Interviewer: The target is an HTH cro/C1-type domain-containing protein from the Terrabacteria group, possibly one domain of it.

Target sequence: MTNILQNEYRPDYVSAPGETLLETLNAMGMSQAELAKRMERPIKTINEIIQGKATITAETALQLERVLRIPASFWLKREQRYRESLAR

Starting nanobody, numbered sequentially along the chain: QVQLQESGGGLVQAGGSLRLSCAASGSGIIILAMGWYRQAPGKEREQVAGINSRGSTNYADSVKGRFTISRDNDTVYLQMNSLKPEDTAVYYCAARVLLLDSDVGAASYWGQGTQVTVSS

Predicted starting complex, target first:
């Protein structure tokens, strides 16, 4: 019998912003290529963000908000929290 | 801290119709996608229908043409027509959400399930 509630809170886990972006795109049914097109950014830039090779800047966060309707503050907060976790 | 509440299940004769509803509640979330899954005794849980935040839908082959998923804000509906005994199962609402105030980002949530029984 499958567990009805499969998502559990993990208090000390901090996911990379690119991981969250990829999950968001998958859930919304949007490809990286489509995202790049709508953001008017090179697909390489999107790929590097997803792979964690590039940070999410304020400009990028505003573009993500425009395209995905997810607040820029969410992306910037995720970036901040992730960078803090790496410095430890 | 996200709760999904299903309703609308019950007993219906073959050929009949039911409409399932699922209301999502929680603060600080953005719902990316919602859907319905079902599990009959002794079988694996299977996706029945999904709808994403862009309004795009998908359906299992076994229900295409008979079931319609729709969404109004944080509530998802499953209109089930021409029901067959094979549709008997516990139906689960599911949602993929962003947690705006959490370090985990995206997460999946499930309802407790609602029984649908189709008699011949």
């Amino acid at each position: 019998m499958t567990n009805i509630l499969q998502n559990e809170y993990r208090p000390d886990y901090v996911s990379a912003p690119g991981e969250t972006l990829l999950e968001t795109l998958n859930a919304m049914g949007m490809s990286q290529a489509e995202l790049a097109k709508r953001m008017e950014r090179p697909i390489k830039t999107i790929n590097e963000i997803i792979q964690g090779k590039a940070t999410i800047t304020a400009e990028t966060a505003l573009q993500l908000e425009r395209v995905l309707r997810i607040p820029a503050s969410f992306w910037l907060k995720r970036e901040q929290r992730y960078r803090e976790s790496l410095a430890r | 801290q996200v709760q999904l509440q299903e309703s609308g299940g019950g007993l219906v004769q073959a050929g009949g119709s039911l409409r399932l509803s699922c209301a999502a509640s929680g603060s600080g979330i953005i719902i990316l996608a919602m859907g319905w899954y079902r599990q009959a005794p002794g079988k694996e849980r299977e996706q029945v229908a999904g709808i994403n935040s862009r309004g795009s839908t998908n359906y299992a082959d076994s229900v295409k043409g008979r079931f319609t998923i729709s969404r109004d804000n944080d509530t998802v509906y499953l209109q089930m027509n021409s029901l067959k005994p094979e549709d008997t199962a516990v139906y689960y609402c599911a949602a993929r959400v962003l947690l705006l105030d959490s370090d985990v980002g995206a997460a999946s949530y499930w309802g407790q399930g609602t029984q649908v029984t189709v008699s011949s």

Designer: Every structure and binding verdict here comes from computation, not from measurement.

Interviewer: The first design is V104I in the binder's CDR3, where valine makes a backbone hydrogen bond to target S15. What happens?

Designer: The prediction is about level, so the starting design remains the template. Isoleucine keeps that bond and packs on target Y9, while binder D103 loses its salt bridge to target R78. The gain and loss may offset each other.

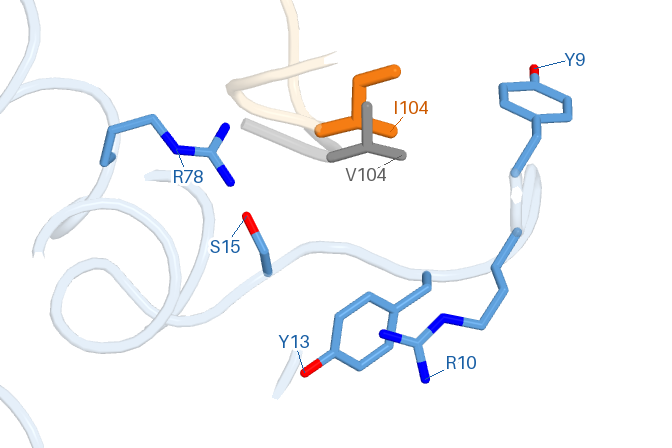
V104I near target Y9 and S15, with the old side chain gray, the new one orange and target residues blue. These views use one predicted model apiece and draw its polar contacts as dashes; the text counts only contacts that most of the models share.

Interviewer: Binder S102, also in CDR3, only grazes target R78. What about S102D?

Designer: The modelled interface is essentially unchanged, and serine stays. Aspartate hydrogen-bonds to and packs on target Y9, and binder L99, D103 and V104 gain packing too. These extra contacts bring no clear advantage.

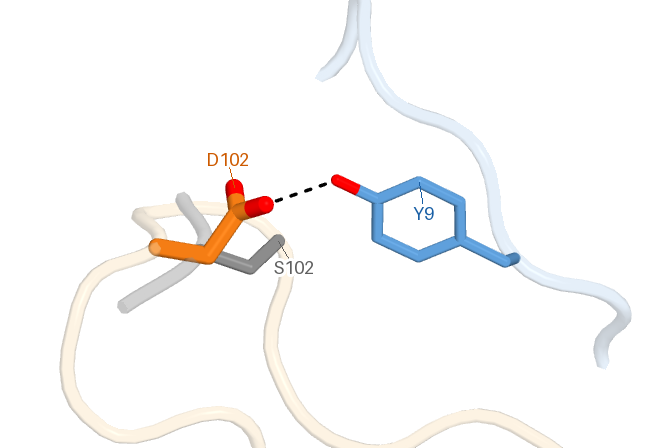
S102D beside target Y9.

Interviewer: In CDR1, binder A33 just brushes target A27. How does A33L fare?

Designer: It comes out ahead in the prediction and becomes the template. Leucine packs on target M1, T2, I4 and A27, probably filling space that alanine leaves empty between the target's N-terminus and the helix carrying A27. Binder N52 and R54 gain hydrogen bonds to the backbone of target A27 and M28, respectively, although R54 loses its bond to target G29 and binder D103 its salt bridge to target R78.

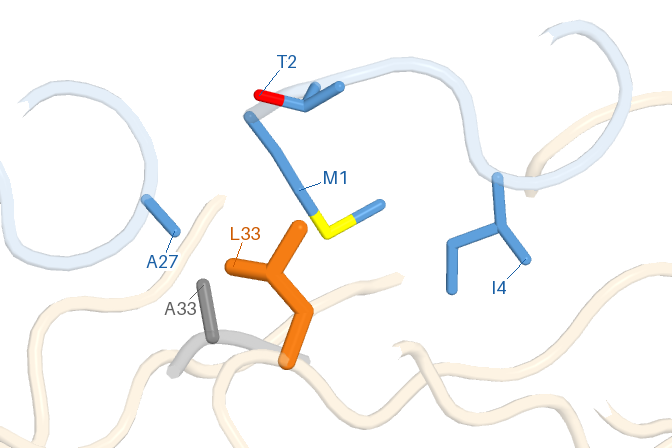
A33L with target M1, T2, I4 and A27.

Interviewer: Binder G105 in CDR3 lightly touches target F74 and R78. And G105E?

Designer: It is predicted to bind worse, so it is dropped. Glutamate hydrogen-bonds to target S15, and both packs on and forms a salt bridge with target R78. Those contacts look favorable, but the cost of stripping water from a charged group may outweigh them.

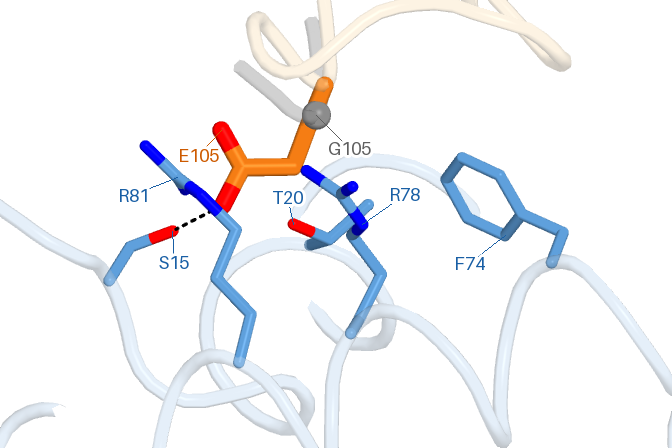
G105E among target S15, T20, F74 and R78.

Interviewer: What does M34V do in CDR1, where the binder's methionine has no consistent target contact?

Designer: The score hardly distinguishes it from the template, which stands. Valine makes only glancing contact with target I4, so this side chain seems to contribute little directly.

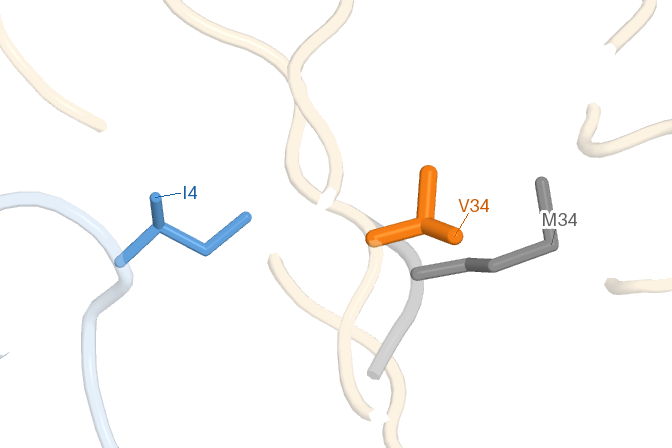
M34V near target I4.

Interviewer: Binder D103 in CDR3 has packing and a salt bridge with target R81, plus a backbone hydrogen bond to target R78. What comes of D103I?

Designer: By the model, it is about as likely to bind, and the template is unchanged. Isoleucine keeps the backbone bond and packs on target V14, while binder S102 gains a backbone bond to target R81. The salt bridge appears replaceable.

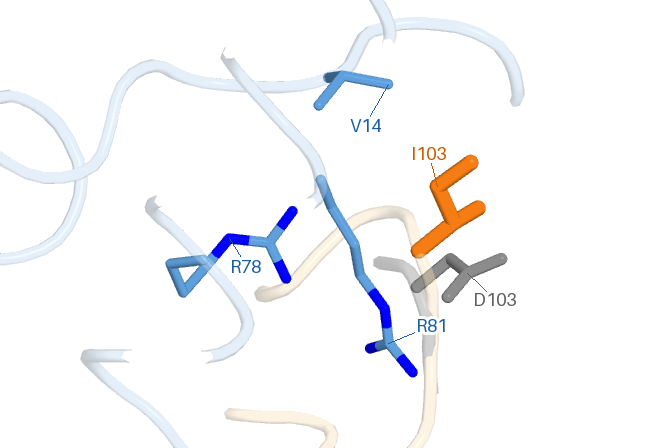
D103I with target V14, R78 and R81.

Interviewer: And D103E, lengthening the acid that pairs with target R81?

Designer: The prediction is a tie, so aspartate remains. Glutamate reproduces the contacts with target R78 and R81. All three residues at this position make the backbone bond, which may matter more than the side chain.

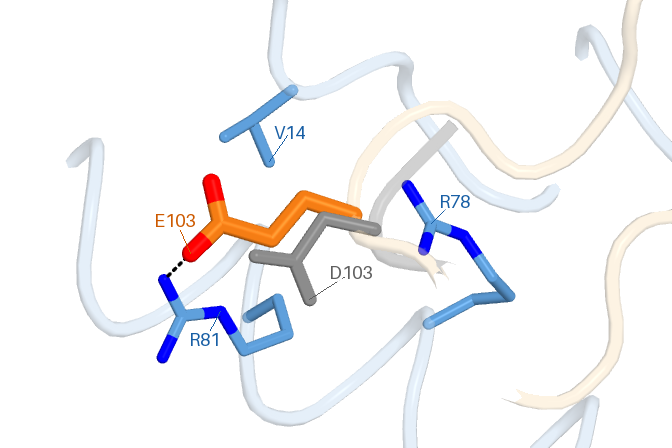
D103E with target V14, R78 and R81.

Interviewer: Binder R96 in CDR3 forms a salt bridge with target E23. How does R96Y do?

Designer: It falls far behind in the prediction and is set aside. The nanobody adopts a different pose, with tyrosine merely skimming target F74 and R81. A neutral ring cannot replace the salt bridge, which suggests that arginine helps hold the binder in position.

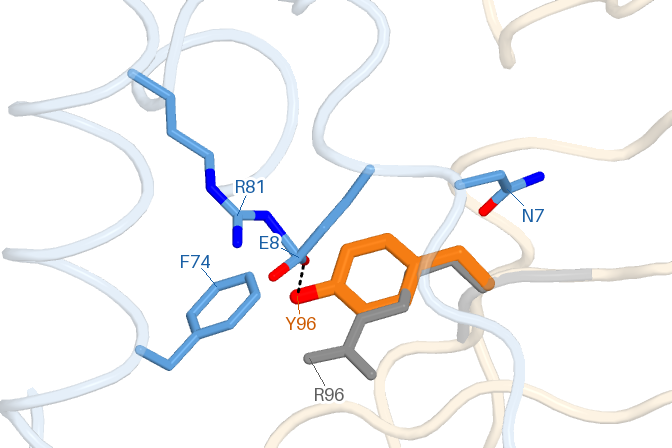
R96Y, with the old binder laid onto the new pose, and target N7, E8, F74 and R81.

Interviewer: Binder L33 packs on target M1, T2, I4 and A27. What is the result of L33R?

Designer: This design is inferior by the score, and leucine stays. Of those partners, arginine keeps only I4. Binder Y37, in the framework, loses its hydrogen bond and packing with target I4, and binder A94 loses its packing there too. A long, charged side chain probably suits this largely nonpolar spot poorly.

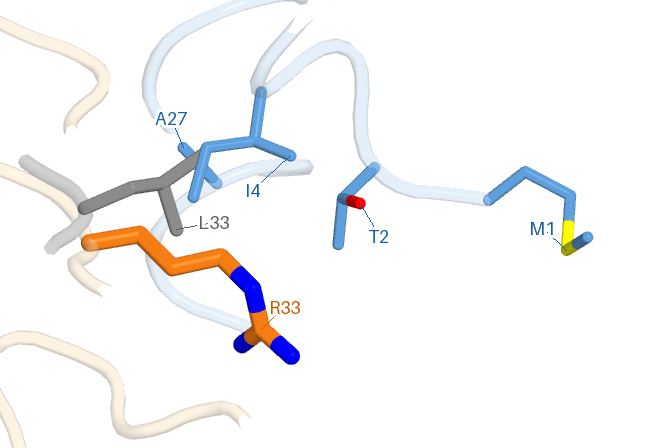
L33R with target M1, T2, I4 and A27.

Interviewer: In CDR2, binder N52 hydrogen-bonds to the backbone of target A27 and M28 and packs on M28. What about N52H?

Designer: The modelled interface deteriorates sharply, so the template keeps asparagine. Histidine packs on both residues but makes neither hydrogen bond, and binder L33 loses contact with target A27. The small amide seems to meet the backbone at this helix end in a way the bulkier ring cannot.

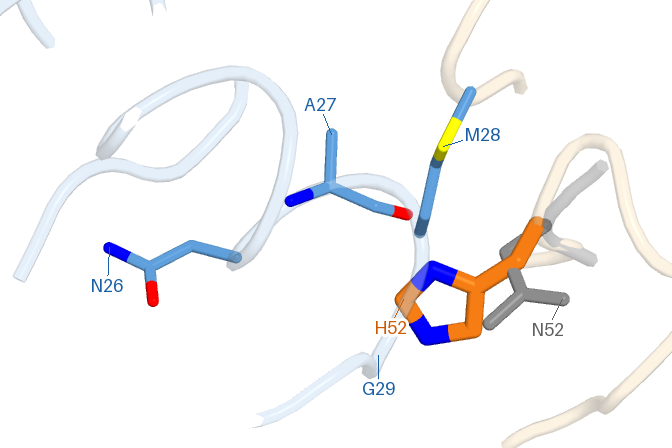
N52H beside target A27, M28 and G29.

Interviewer: Binder R54, also in CDR2, packs on target M28, hydrogen-bonds to its backbone and forms a salt bridge with target E34, though it lies near the like charge of target R38. How does R54F turn out?

Designer: It is less likely to bind, by the model, and is not kept. Phenylalanine packs on target M28 and M30, and binder I30 gains target P71. However, arginine's polar contacts disappear, as does the bond from binder N52 to target A27. They apparently outweigh any relief from repulsion.

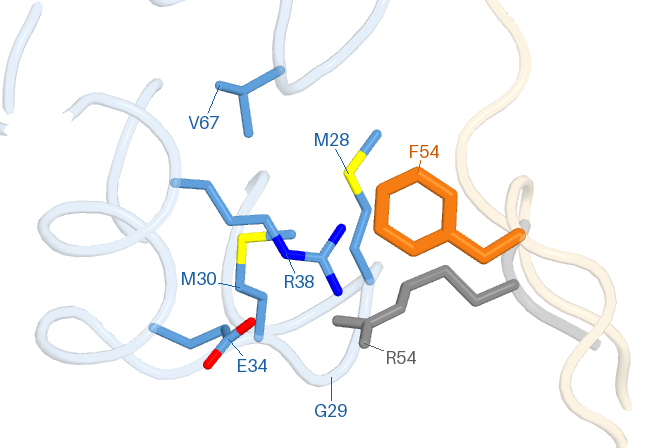
R54F with target M28, M30, E34 and R38.

Interviewer: What does G105A do, given the binder glycine's faint contact with target F74 and R78?

Designer: The modelled interface improves, and this becomes the template, carrying A33L+G105A. Alanine packs on target T20 and R78. Its methyl group plausibly fills a small gap without burying a charge, as glutamate might, and may also make the loop less floppy.

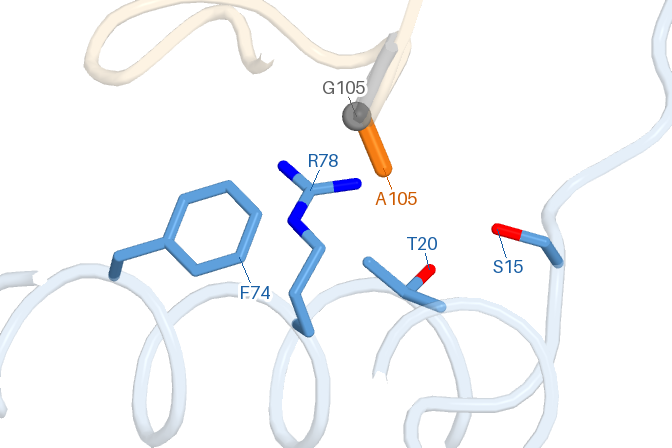
G105A with target T20, F74 and R78.

Interviewer: With binder A105 now resting on target T20 and R78, what follows from A105S?

Designer: Predicted binding is much worse, so alanine stays. Serine hydrogen-bonds to target E23 and, through the backbone, to target S15, while binder V104 gains a backbone bond to target R78. But alanine's packing is gone, along with the bond from binder N52 to target A27. As with glutamate, new polar contacts seem a poor substitute for a small nonpolar fit.

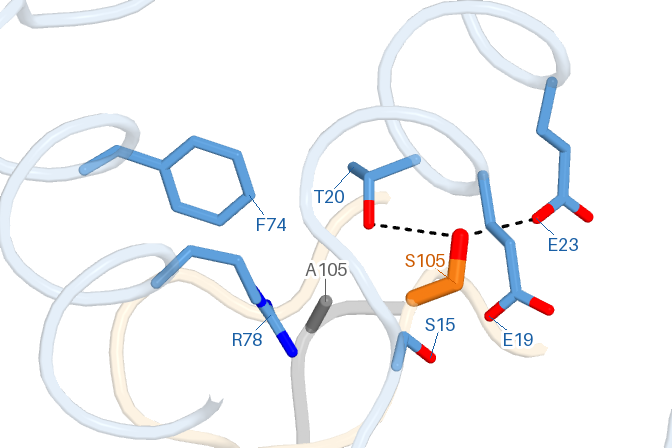
A105S among target S15, T20, E23 and R78.

Interviewer: Binder L100 in CDR3 lies against target P71 and F74. And L100I?

Designer: It comes out roughly even in the prediction, leaving the template as it is. Isoleucine only brushes target F74 and K77, so leucine's exact fit may not be essential.

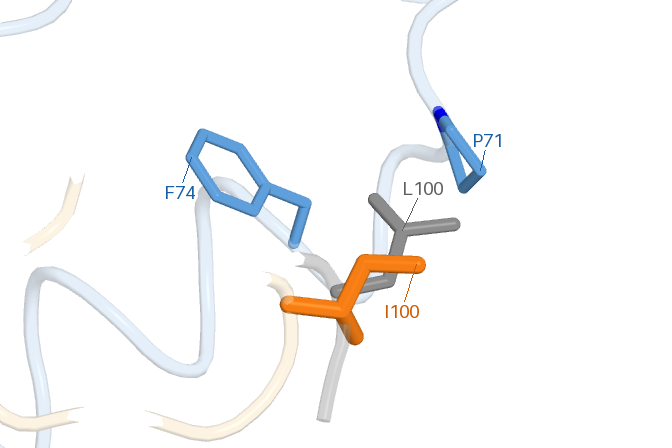
L100I near target P71 and F74.

Interviewer: In this template, binder R96 hydrogen-bonds to target N7 as well as pairing with target E23. How does R96K compare?

Designer: Lysine is inferior by the score and is not carried forward. It makes neither interaction and only grazes target I4, N7 and A27. Binder L33 and N52 also lose their hold on target A27, and binder R54 its bond to target M28. Taken with tyrosine, this suggests that the site needs arginine's reach and forked hydrogen-bonding group, beyond positive charge alone.

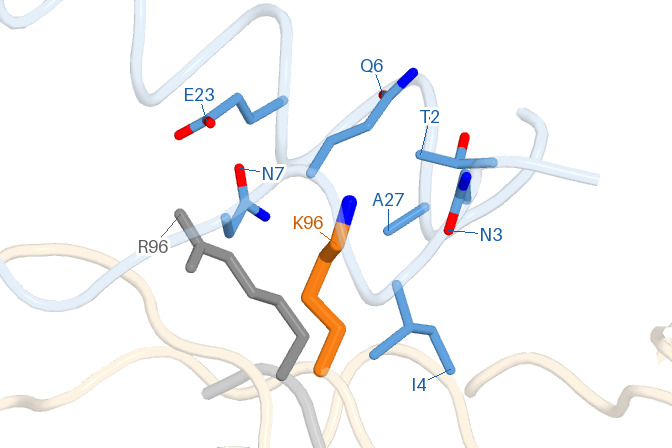
R96K with target I4, N7, E23 and A27.

Interviewer: Binder L32 in CDR1 packs on target T24 and A27. What happens with L32V?

Designer: The design comes out behind in the prediction, and leucine is retained. Valine reaches A27 but not T24. Binder L33, N52 and R54 lose the same contacts as with R96K, so leucine's length may help seat both CDR1 and CDR2 against the helix.

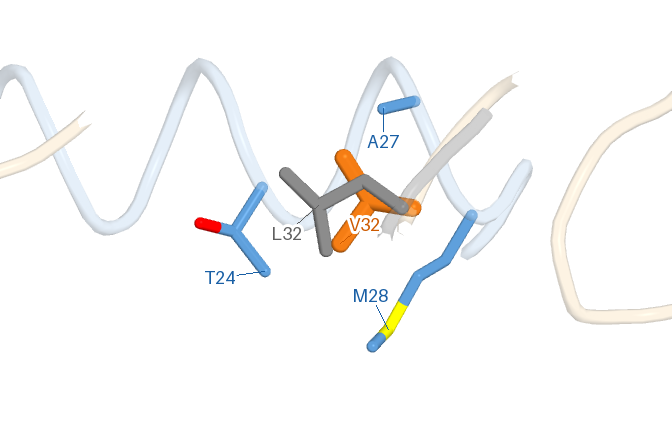
L32V with target T24, A27 and M28.

Interviewer: What about R54F on the A33L+G105A template? Here the binder's arginine hydrogen-bonds to the backbone of target M28 and G29, packs on target M30 and pairs with target E34, still close to target R38.

Designer: It is again predicted to bind worse, so arginine stays. The pose shifts, and phenylalanine packs on target M28, M30, L68 and R69. Binder L98, L99 and D103 gain contacts, though D103 loses its backbone bond to target R78. On both templates, ring packing apparently fails to make up for arginine's polar interactions.

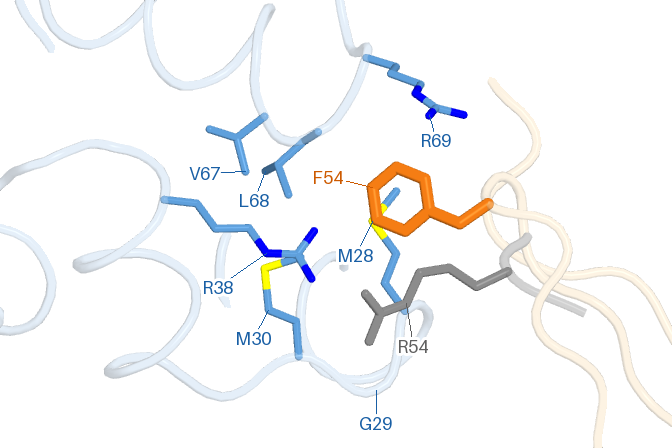
R54F with target M28, M30, L68 and R69.

Interviewer: Binder L33 currently packs on target T2, I4 and A27. How does L33W fare?

Designer: By the model, it is far less likely to bind, and it is discarded. Tryptophan leaves all three partners and packs on target L5, while binder N52 and R54 lose their bonds to target A27 and M28. The ring is probably too large for a space that alanine underfills and leucine fits.

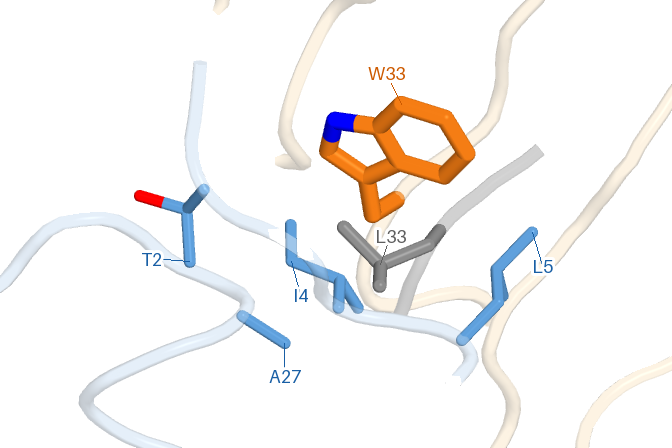
L33W with target T2, I4, L5 and A27.

Interviewer: Which design is best overall?

Designer: A33L+G105A, which is far superior to the starting nanobody by the score and has a confidently predicted interface.

Its sequence: QVQLQESGGGLVQAGGSLRLSCAASGSGIIILLMGWYRQAPGKEREQVAGINSRGSTNYADSVKGRFTISRDNDTVYLQMNSLKPEDTAVYYCAARVLLLDSDVAAASYWGQGTQVTVSS

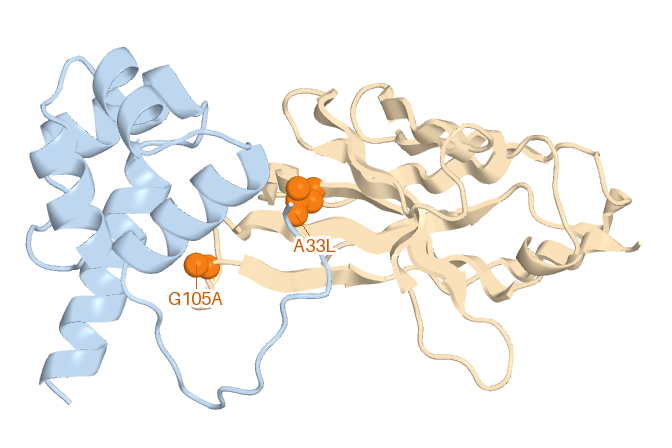
The whole final complex, with the target pale blue, the binder pale orange and the side chains of A33L and G105A as orange spheres.

Interviewer: So what does this target want from a binder?

Designer: The predictions favor nonpolar side chains of just the right size: leucine at binder position 32 against target T24 and A27, leucine at 33 against target T2, I4 and A27, and alanine at 105 against target T20 and R78. They also favor precise polar anchors: binder R96 for target N7 and E23, binder N52 for the backbone of target A27, and binder R54 for target E34 and the backbone of M28 and G29.

In the model, binder I30, L98 and L100 cover the target's hydrophobic patch of I70, P71 and F74, while binder Y37, A94 and W110 hold target I4 and L5. Of these, only L100 is varied, and it tolerates isoleucine. Binder positions 34 and 102 to 104 also accept the substitutions tried.

The predictions argue against charge or great bulk at binder position 33, a shorter side chain at 32, polar side chains at 105, rings at 52, 54 or 96, and lysine in place of R96. Above all, they favor keeping the binder seated on target A27 and M28, since several designs that lose contacts there fall behind, even when they gain others.